Biochemist: The target is an Apea-like HEPN domain-containing protein from Burkholderiales.

Target sequence: MPLINPFSTLAVPKELVVEFLGCFARCEYAMKASTYARDDHGIAAAAWQRLANDAGAWVQVQAGTPLDEAIELLTTAPPRLQSFGGGWQAVPLRGGHRLAQAIDAAVRVRHNLFHGGKHAPEAAPGRDAALVNAALVLVTAVVDQCPGDLRDAYNGA

Starting minibinder: SLEEVLDKEGVSKENKEFIIKLVKKVFGGKDLSKDEKKEIMDEVQIHFDDDDIYQKYVSIDENGPNYNEEFKKLMEYFLKHHAPEAFDYINQ

In silico complex, binder last:
Amino acid sequence: MPLINPFSTLAVPKELVVEFLGCFARCEYAMKASTYARDDHGIAAAAWQRLANDAGAWVQVQAGTPLDEAIELLTTAPPRLQSFGGGWQAVPLRGGHRLAQAIDAAVRVRHNLFHGGKHAPEAAPGRDAALVNAALVLVTAVVDQCPGDLRDAYNGA
Amino acid sequence: SLEEVLDKEGVSKENKEFIIKLVKKVFGGKDLSKDEKKEIMDEVQIHFDDDDIYQKYVSIDENGPNYNEEFKKLMEYFLKHHAPEAFDYINQ
């Protein structure tokens, strides 16, 4: 008996998953090659919380745009965390301002997608796809608007 | 000194300055306001991105009688994991 298609139970379209995870992985590569690298006990890590804090100074958000809508979704109906023993629980977002909280939510979207919690239907129809799309829009905008070396690292080899 | 202990641990200049500030504020004998605790936790995340510490922080009952003591214990836990020689220094 063959294994099932791993995307057949996922509520997020395969193409969106691939685009988001590719973008997120590229962003982490770029962060480690930029001033947003941090040293975690000798292991290179992406400094997402520092990036999230800094982004308030340079990300421009116009009302009614896809970016604004992404931030609104991520901060007012944030992804939950999977509970031990089943179910999902609300956990406050990290960050000292709205945009930082949205970026923390986007990182949580990636966490939930990678760690297997999204292969059973527990959310309203379309919610998981909306969260992944919002995270993609936000991460893309943060990288695209970031001053300094992050954008160049993202685009380079 | 605390600075010398942190230099020995190989802590970056930026993280060293933050840990010295944290120790003075948290273990300096004055209770911190709710807002001051949140500010410190925000900075912990900026410098260390430690979700385990954050989850423990949000679990503290901010209206409970032990809020200040539990926050101090959490900051000791943070130092034990990120600057263990500084943890030993403050507990001598």
């Amino acid at each position: 008996m063959p294994l099932i298609n791993p995307f057949s139970t996922l509520a997020v379209p395969k193409e969106l998953v691939v685009e988001f995870l590719g973008c997120f992985a590229r962003c982490e590569y770029a962060m480690k090659a930029s001033t947003y690298a941090r040293d975690d006990h000798g292991i290179a890590a992406a400094a997402w919380q520092r990036l999230a804090n800094d982004a308030g100074a340079w990300v421009q958000v116009q009302a009614g745009t896809p970016l604004d809508e992404a931030i609104e979704l991520l901060t007012t109906a944030p992804p939950r965390l999977q509970s031990f023993g089943g179910g999902w629980q609300a956990v406050p977002l990290r960050g000292g301002h709205r945009l930082a909280q949205a970026i923390d939510a986007a990182v949580r979207v990636r966490h939930n997608l990678f760690h297997g919690g999204k292969h059973a239907p527990e959310a309203a129809p379309g919610r998981d796809a909306a969260l992944v799309n919002a995270a993609l829009v936000l991460v893309t905008a943060v990288v695209d608007q970031c001053p300094g070396d992050l954008r160049d690292a993202y685009n380079g080899a | 000194s605390l600075e010398e202990v942190l230099d020995k641990e190989g802590v970056s200049k930026e993280n060293k300055e933050f840990i010295i500030k944290l120790v003075k504020k948290v273990f300096g004998g004055k209770d911190l306001s709710k807002d001051e605790k949140k500010e410190i936790m925000d900075e912990v995340q900026i410098h260390f991105d430690d979700d385990d510490i954050y989850q423990k922080y949000v679990s503290i009952d901010e209206n409970g009688p032990n809020y200040n003591e539990e926050f101090k214990k959490l900051m000791e836990y943070f130092l034990k994991h990120h600057a263990p020689e500084a943890f030993d220094y403050i507990n001598q």

All structures, and any gain, loss or lack of change in binding, are computed rather than measured. What does Y54E do?

Structural biologist: Binder Tyr54, in helix 4, rests against target Pro92 and Arg94 and hydrogen-bonds to the backbone of Pro92 and Leu93. Glutamate is predicted to diminish binding greatly. No reliable complex emerges, probably because it offers neither the ring's broad surface nor a hydroxyl donor.

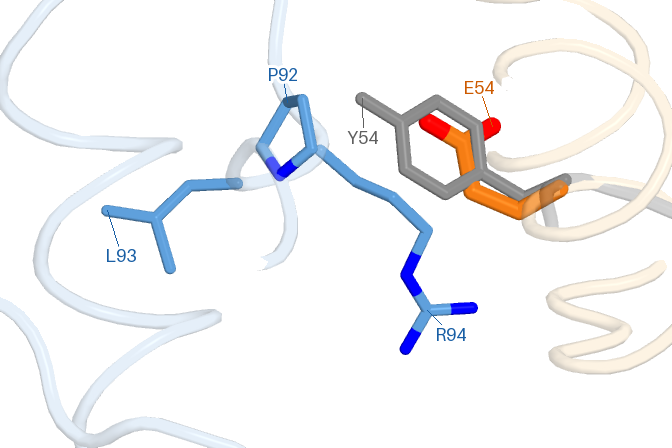
Y54E laid onto the earlier pose, with the old side chain gray, the new one orange, and target Pro92, Leu93 and Arg94 blue. In every panel, a dashed line is a polar contact in that particular model; the text follows the consensus of the predictions, so the two can differ.

Biochemist: What about D51R, in the same helix?

Structural biologist: Binder Asp51 lies against target Arg94 in a salt bridge. Reversing its charge sharply diminishes predicted binding and leaves the binder's placement uncertain. The new arginine may be repelled by target Arg94 and nearby Arg108.

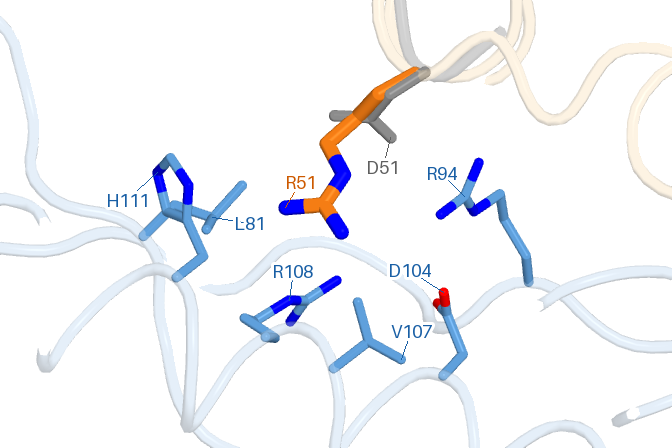
D51R overlaid on the earlier pose, near target Leu81, Arg94 and Arg108.

Biochemist: How does D42E fare?

Structural biologist: Binder Asp42, in helix 3, only grazes target Gly95 and Gly96. The edit is predicted to diminish binding severely, with no dependable docking. Such light contact explains little, though a longer side chain might crowd this loop.

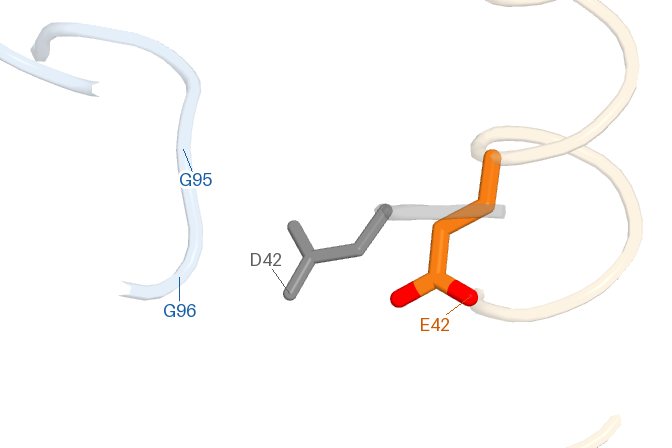
D42E beside target Gly95 and Gly96.

Biochemist: And I46D?

Structural biologist: Binder Ile46, also in helix 3, nestles against Arg50 and Asn53 on a target helix. Predicted binding is greatly diminished, and the model cannot place this variant reliably. Aspartate could attract arginine, but the lost nonpolar bulk seems to matter more.

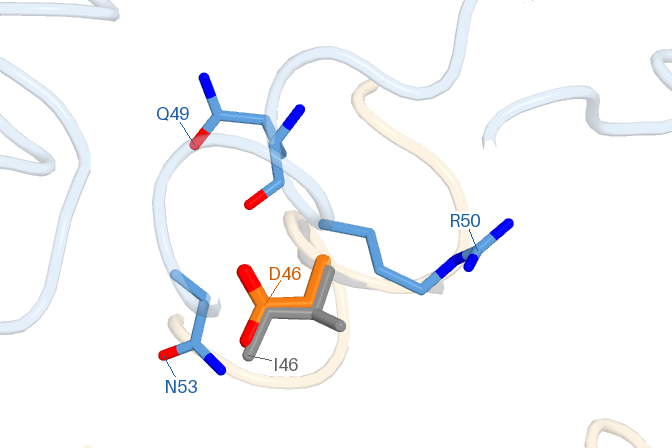
I46D superimposed on the earlier pose, with target Gln49, Arg50 and Asn53.

Biochemist: What happens with D51Y?

Structural biologist: This again replaces the binder aspartate paired with target Arg94. It is predicted to boost binding, so this variant replaces the start as the working design. Tyr51 lies against target Leu81 and Arg94 and hydrogen-bonds to Arg108. Its ring and hydroxyl apparently more than repay the lost salt bridge.

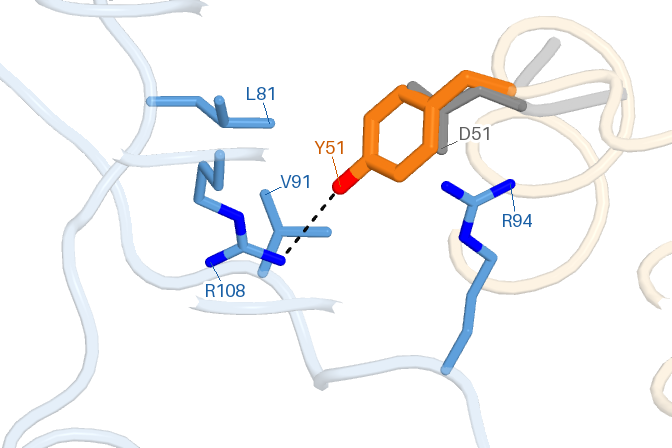
D51Y among target Leu81, Val91, Arg94 and Arg108.

Biochemist: With that tyrosine in place, what does Q45M do?

Structural biologist: Binder Gln45, in helix 3, touches target Gln49 and Arg94 and hydrogen-bonds to the latter. Methionine is expected to diminish binding steeply. The complex becomes uncertain, plausibly because a thioether is a poor substitute for a hydrogen-bonding amide.

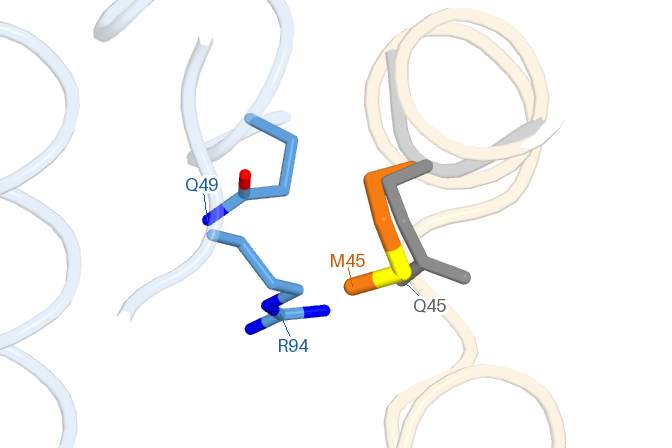
Q45M laid onto the earlier pose, beside target Gln49 and Arg94.

Biochemist: How about D49T?

Structural biologist: Binder Asp49, in the loop between helices 3 and 4, contacts target Gln49 and forms a salt bridge with Arg94. Threonine greatly diminishes modelled binding, and no trustworthy arrangement is found. The likely cost is the lost charge pairing.

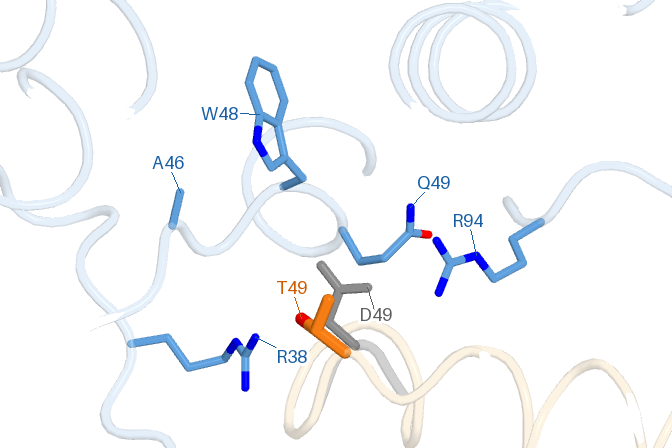
D49T on the earlier pose, with target Arg38, Gln49 and Arg94.

Biochemist: And D49H?

Structural biologist: The same aspartate goes, with its links to target Gln49 and Arg94. Histidine too is predicted to diminish binding heavily, leaving the docking unresolved. Neither a small polar group nor a ring substitutes, which suggests this spot needs a compact carboxylate.

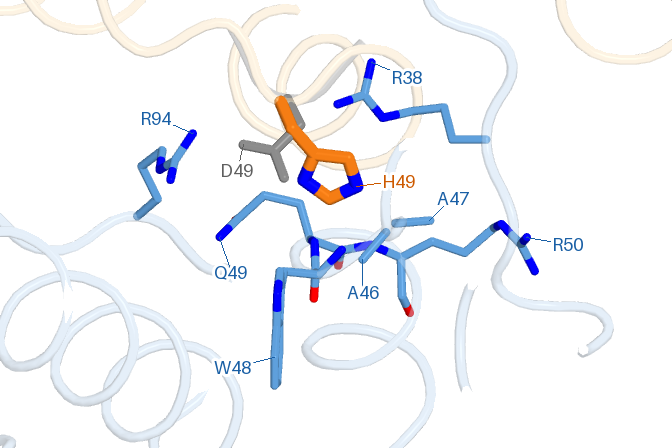
D49H overlaid on the earlier pose, near target Arg38, Trp48, Gln49 and Arg94.

Biochemist: What comes of D42N?

Structural biologist: Binder Asp42 still just brushes target Gly95 and Gly96. The prediction is a boost in binding, and the edit joins D51Y in the working design. Asn42 hydrogen-bonds to the backbone of target Gly96. Unlike glutamate, asparagine keeps aspartate's length while shedding the charge and adding a donor, which probably suits this exposed backbone.

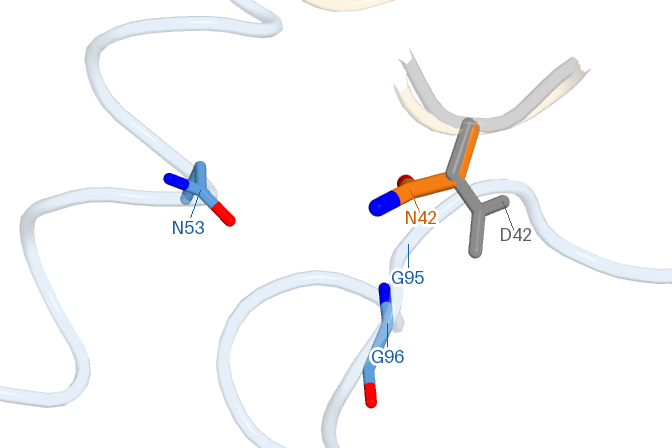
D42N with target Asn53, Gly95 and Gly96.

Biochemist: What does Q45E do on that background?

Structural biologist: Binder Gln45 now leans on target Arg94 and hydrogen-bonds to it. Glutamate is predicted to diminish binding greatly, although it stays against Arg94 and forms a salt bridge. The contacts don't explain this. Perhaps another acid is unwelcome when binder Asp49 already pairs with that arginine.

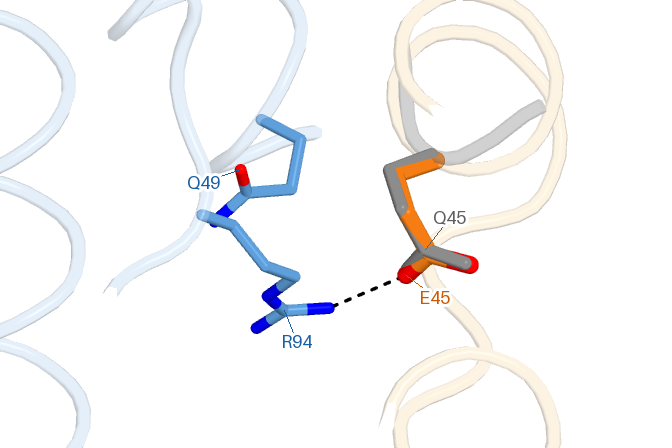
Q45E beside target Gln49 and Arg94.

Biochemist: And Q45L?

Structural biologist: Leucine replaces the amide bonded to target Arg94. Computed binding is sharply diminished, with no convincing complex. As with methionine, nonpolar surface seems unable to stand in for that polar contact.

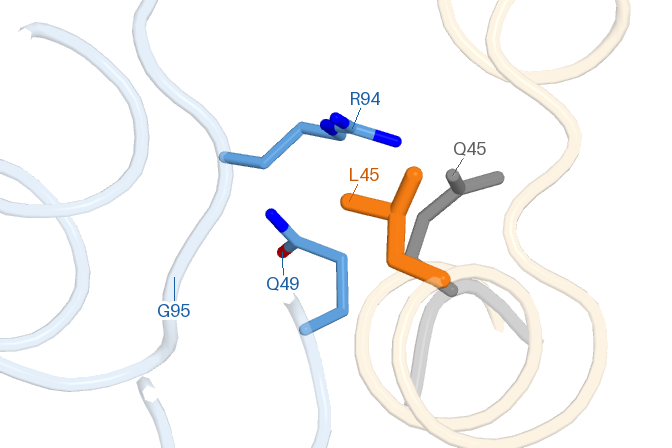
Q45L superimposed on the earlier pose, with target Gln49, Arg94 and Gly95.

Biochemist: How does F48E turn out?

Structural biologist: Binder Phe48, in helix 3, hydrogen-bonds through its backbone to target Arg38. The edit is predicted to diminish binding severely, and the binder's position becomes doubtful. Glutamate could make the same backbone bond, so that contact is no explanation. The ring may instead support the binder's own fold.

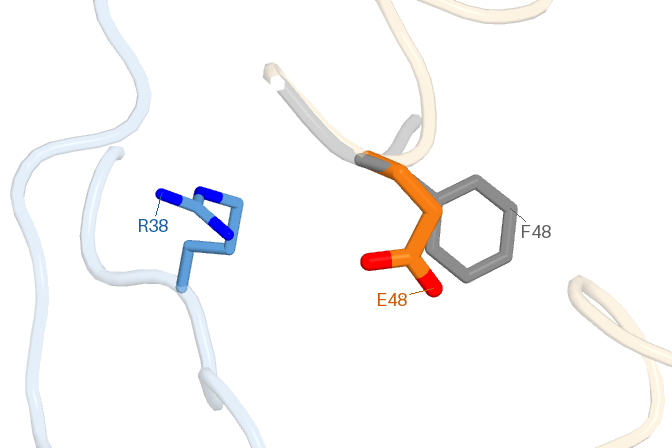
F48E next to target Arg38.

Biochemist: What about Q55N?

Structural biologist: Binder Gln55, in helix 4, makes glancing contact with target Leu81. Shortening it is predicted to diminish binding, though less drastically than the preceding edit. Asn55 skims target Val91 instead, and these faint contacts offer no clear reason.

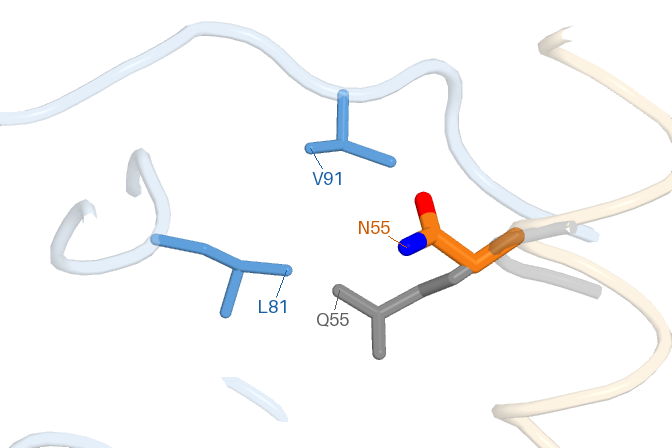
Q55N near target Leu81 and Val91.

Biochemist: What is the effect of Q45V?

Structural biologist: This swaps out the glutamine held against target Arg94. Valine greatly diminishes predicted binding and yields no reliable placement. Short, branched and nonpolar, it presumably lacks the reach as well as the hydrogen bond.

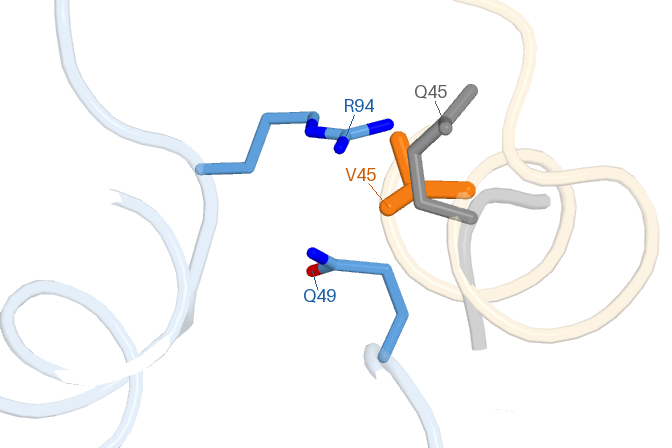
Q45V with target Gln49 and Arg94.

Biochemist: And Y54R?

Structural biologist: Binder Tyr54 lies along the target loop from Pro92 to Arg94, bonded to its backbone. Arginine is expected to diminish binding steeply, and no credible complex results. Since either charge fares poorly here, the neutral ring and its hydroxyl are probably what fit.

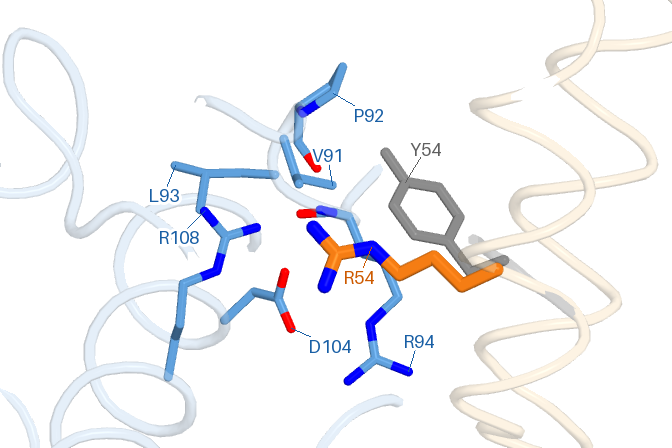
Y54R laid onto the earlier pose, near target Pro92, Leu93, Arg94 and Arg108.

Biochemist: How does Q45R compare with the working design?

Structural biologist: The residue replaced is again the glutamine that hydrogen-bonds to target Arg94. Modelled binding is heavily diminished, and the docking is uncertain. Arginine's side chain cannot accept that bond and likely repels its partner.

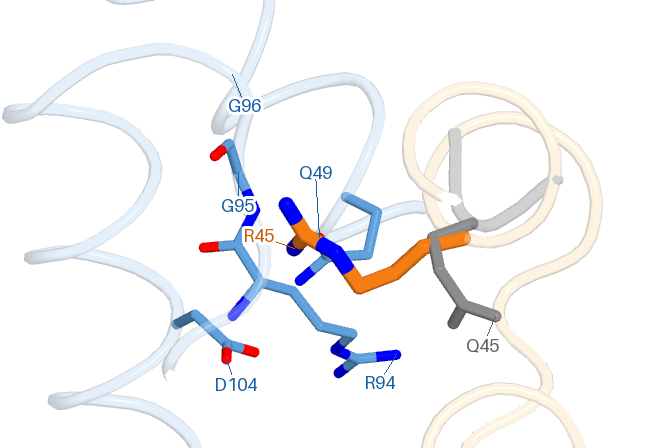
Q45R on the earlier pose, with target Gln49, Arg94 and Asp104.

Biochemist: What does H81K do?

Structural biologist: Binder His81, in helix 5, makes a hydrogen bond from its backbone to target His41. Lysine is predicted to boost binding and is carried into the working design. Lys81 loses that bond and only just reaches His41, so the contacts leave the gain unexplained.

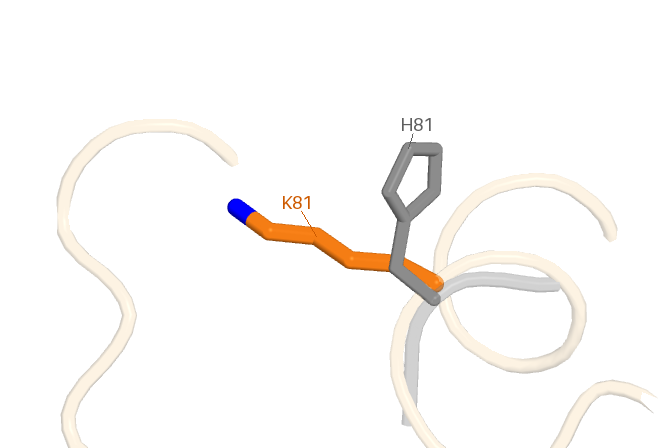
H81K, with no target residue close enough to be drawn.

Biochemist: And I46Y?

Structural biologist: Binder Ile46 sits against target Arg50 and Asn53. Tyrosine diminishes predicted binding and is not kept. Yet it retains those contacts and hydrogen-bonds to target Asp54, while binder Gln45 gains contact with target Gln49 and binder Asp49 bonds to that residue's backbone. The added contacts don't account for the loss, though the larger ring may fit less comfortably.

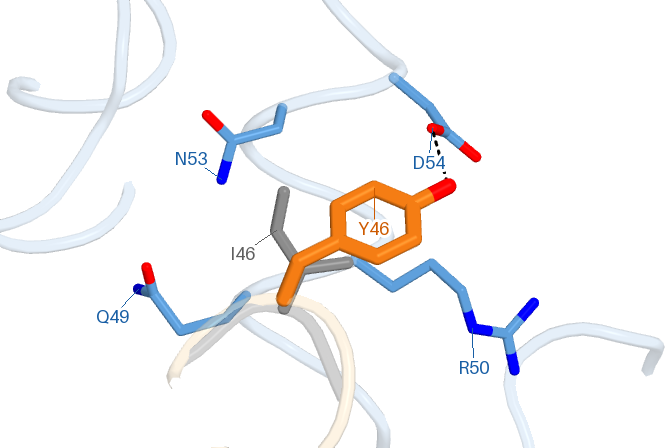
I46Y among target Gln49, Arg50, Asn53 and Asp54.

Biochemist: Which design is best overall?

Structural biologist: The one carrying D42N, D51Y and H81K, which together are predicted to boost binding greatly over the start, with a confidently modelled interface.

Its sequence is: SLEEVLDKEGVSKENKEFIIKLVKKVFGGKDLSKDEKKEIMNEVQIHFDDYDIYQKYVSIDENGPNYNEEFKKLMEYFLKKHAPEAFDYINQ

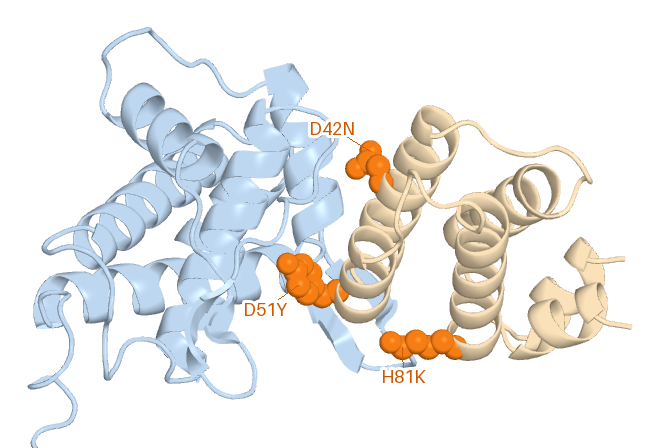
The whole final complex, with the target pale blue, the binder pale orange, and the side chains changed by D42N, D51Y and H81K as orange spheres.

Biochemist: So what does this target want from a binder?

Structural biologist: The predictions favor surrounding target Arg94 with a neutral amide at binder position 45, a carboxylate at 49, and tyrosines at 51 and 54. Tyr51 also reaches target Leu81 and Arg108, while Tyr54 bonds to the loop backbone and joins binder Val58 against target Pro92.

Around that core, they favor isoleucine at 46 against the target helix, asparagine at 42 for the Gly96 backbone and, for less clear reasons, binder Phe48, Gln55 and Lys81. They disfavor arginine at 45, 51 or 54, nonpolar replacements at 45, and losing the acid at 49. Although the site is rich in arginine, glutamate at 42, 45, 48 or 54 and aspartate at 46 all diminish predicted binding, so opposite charge alone is a poor guide.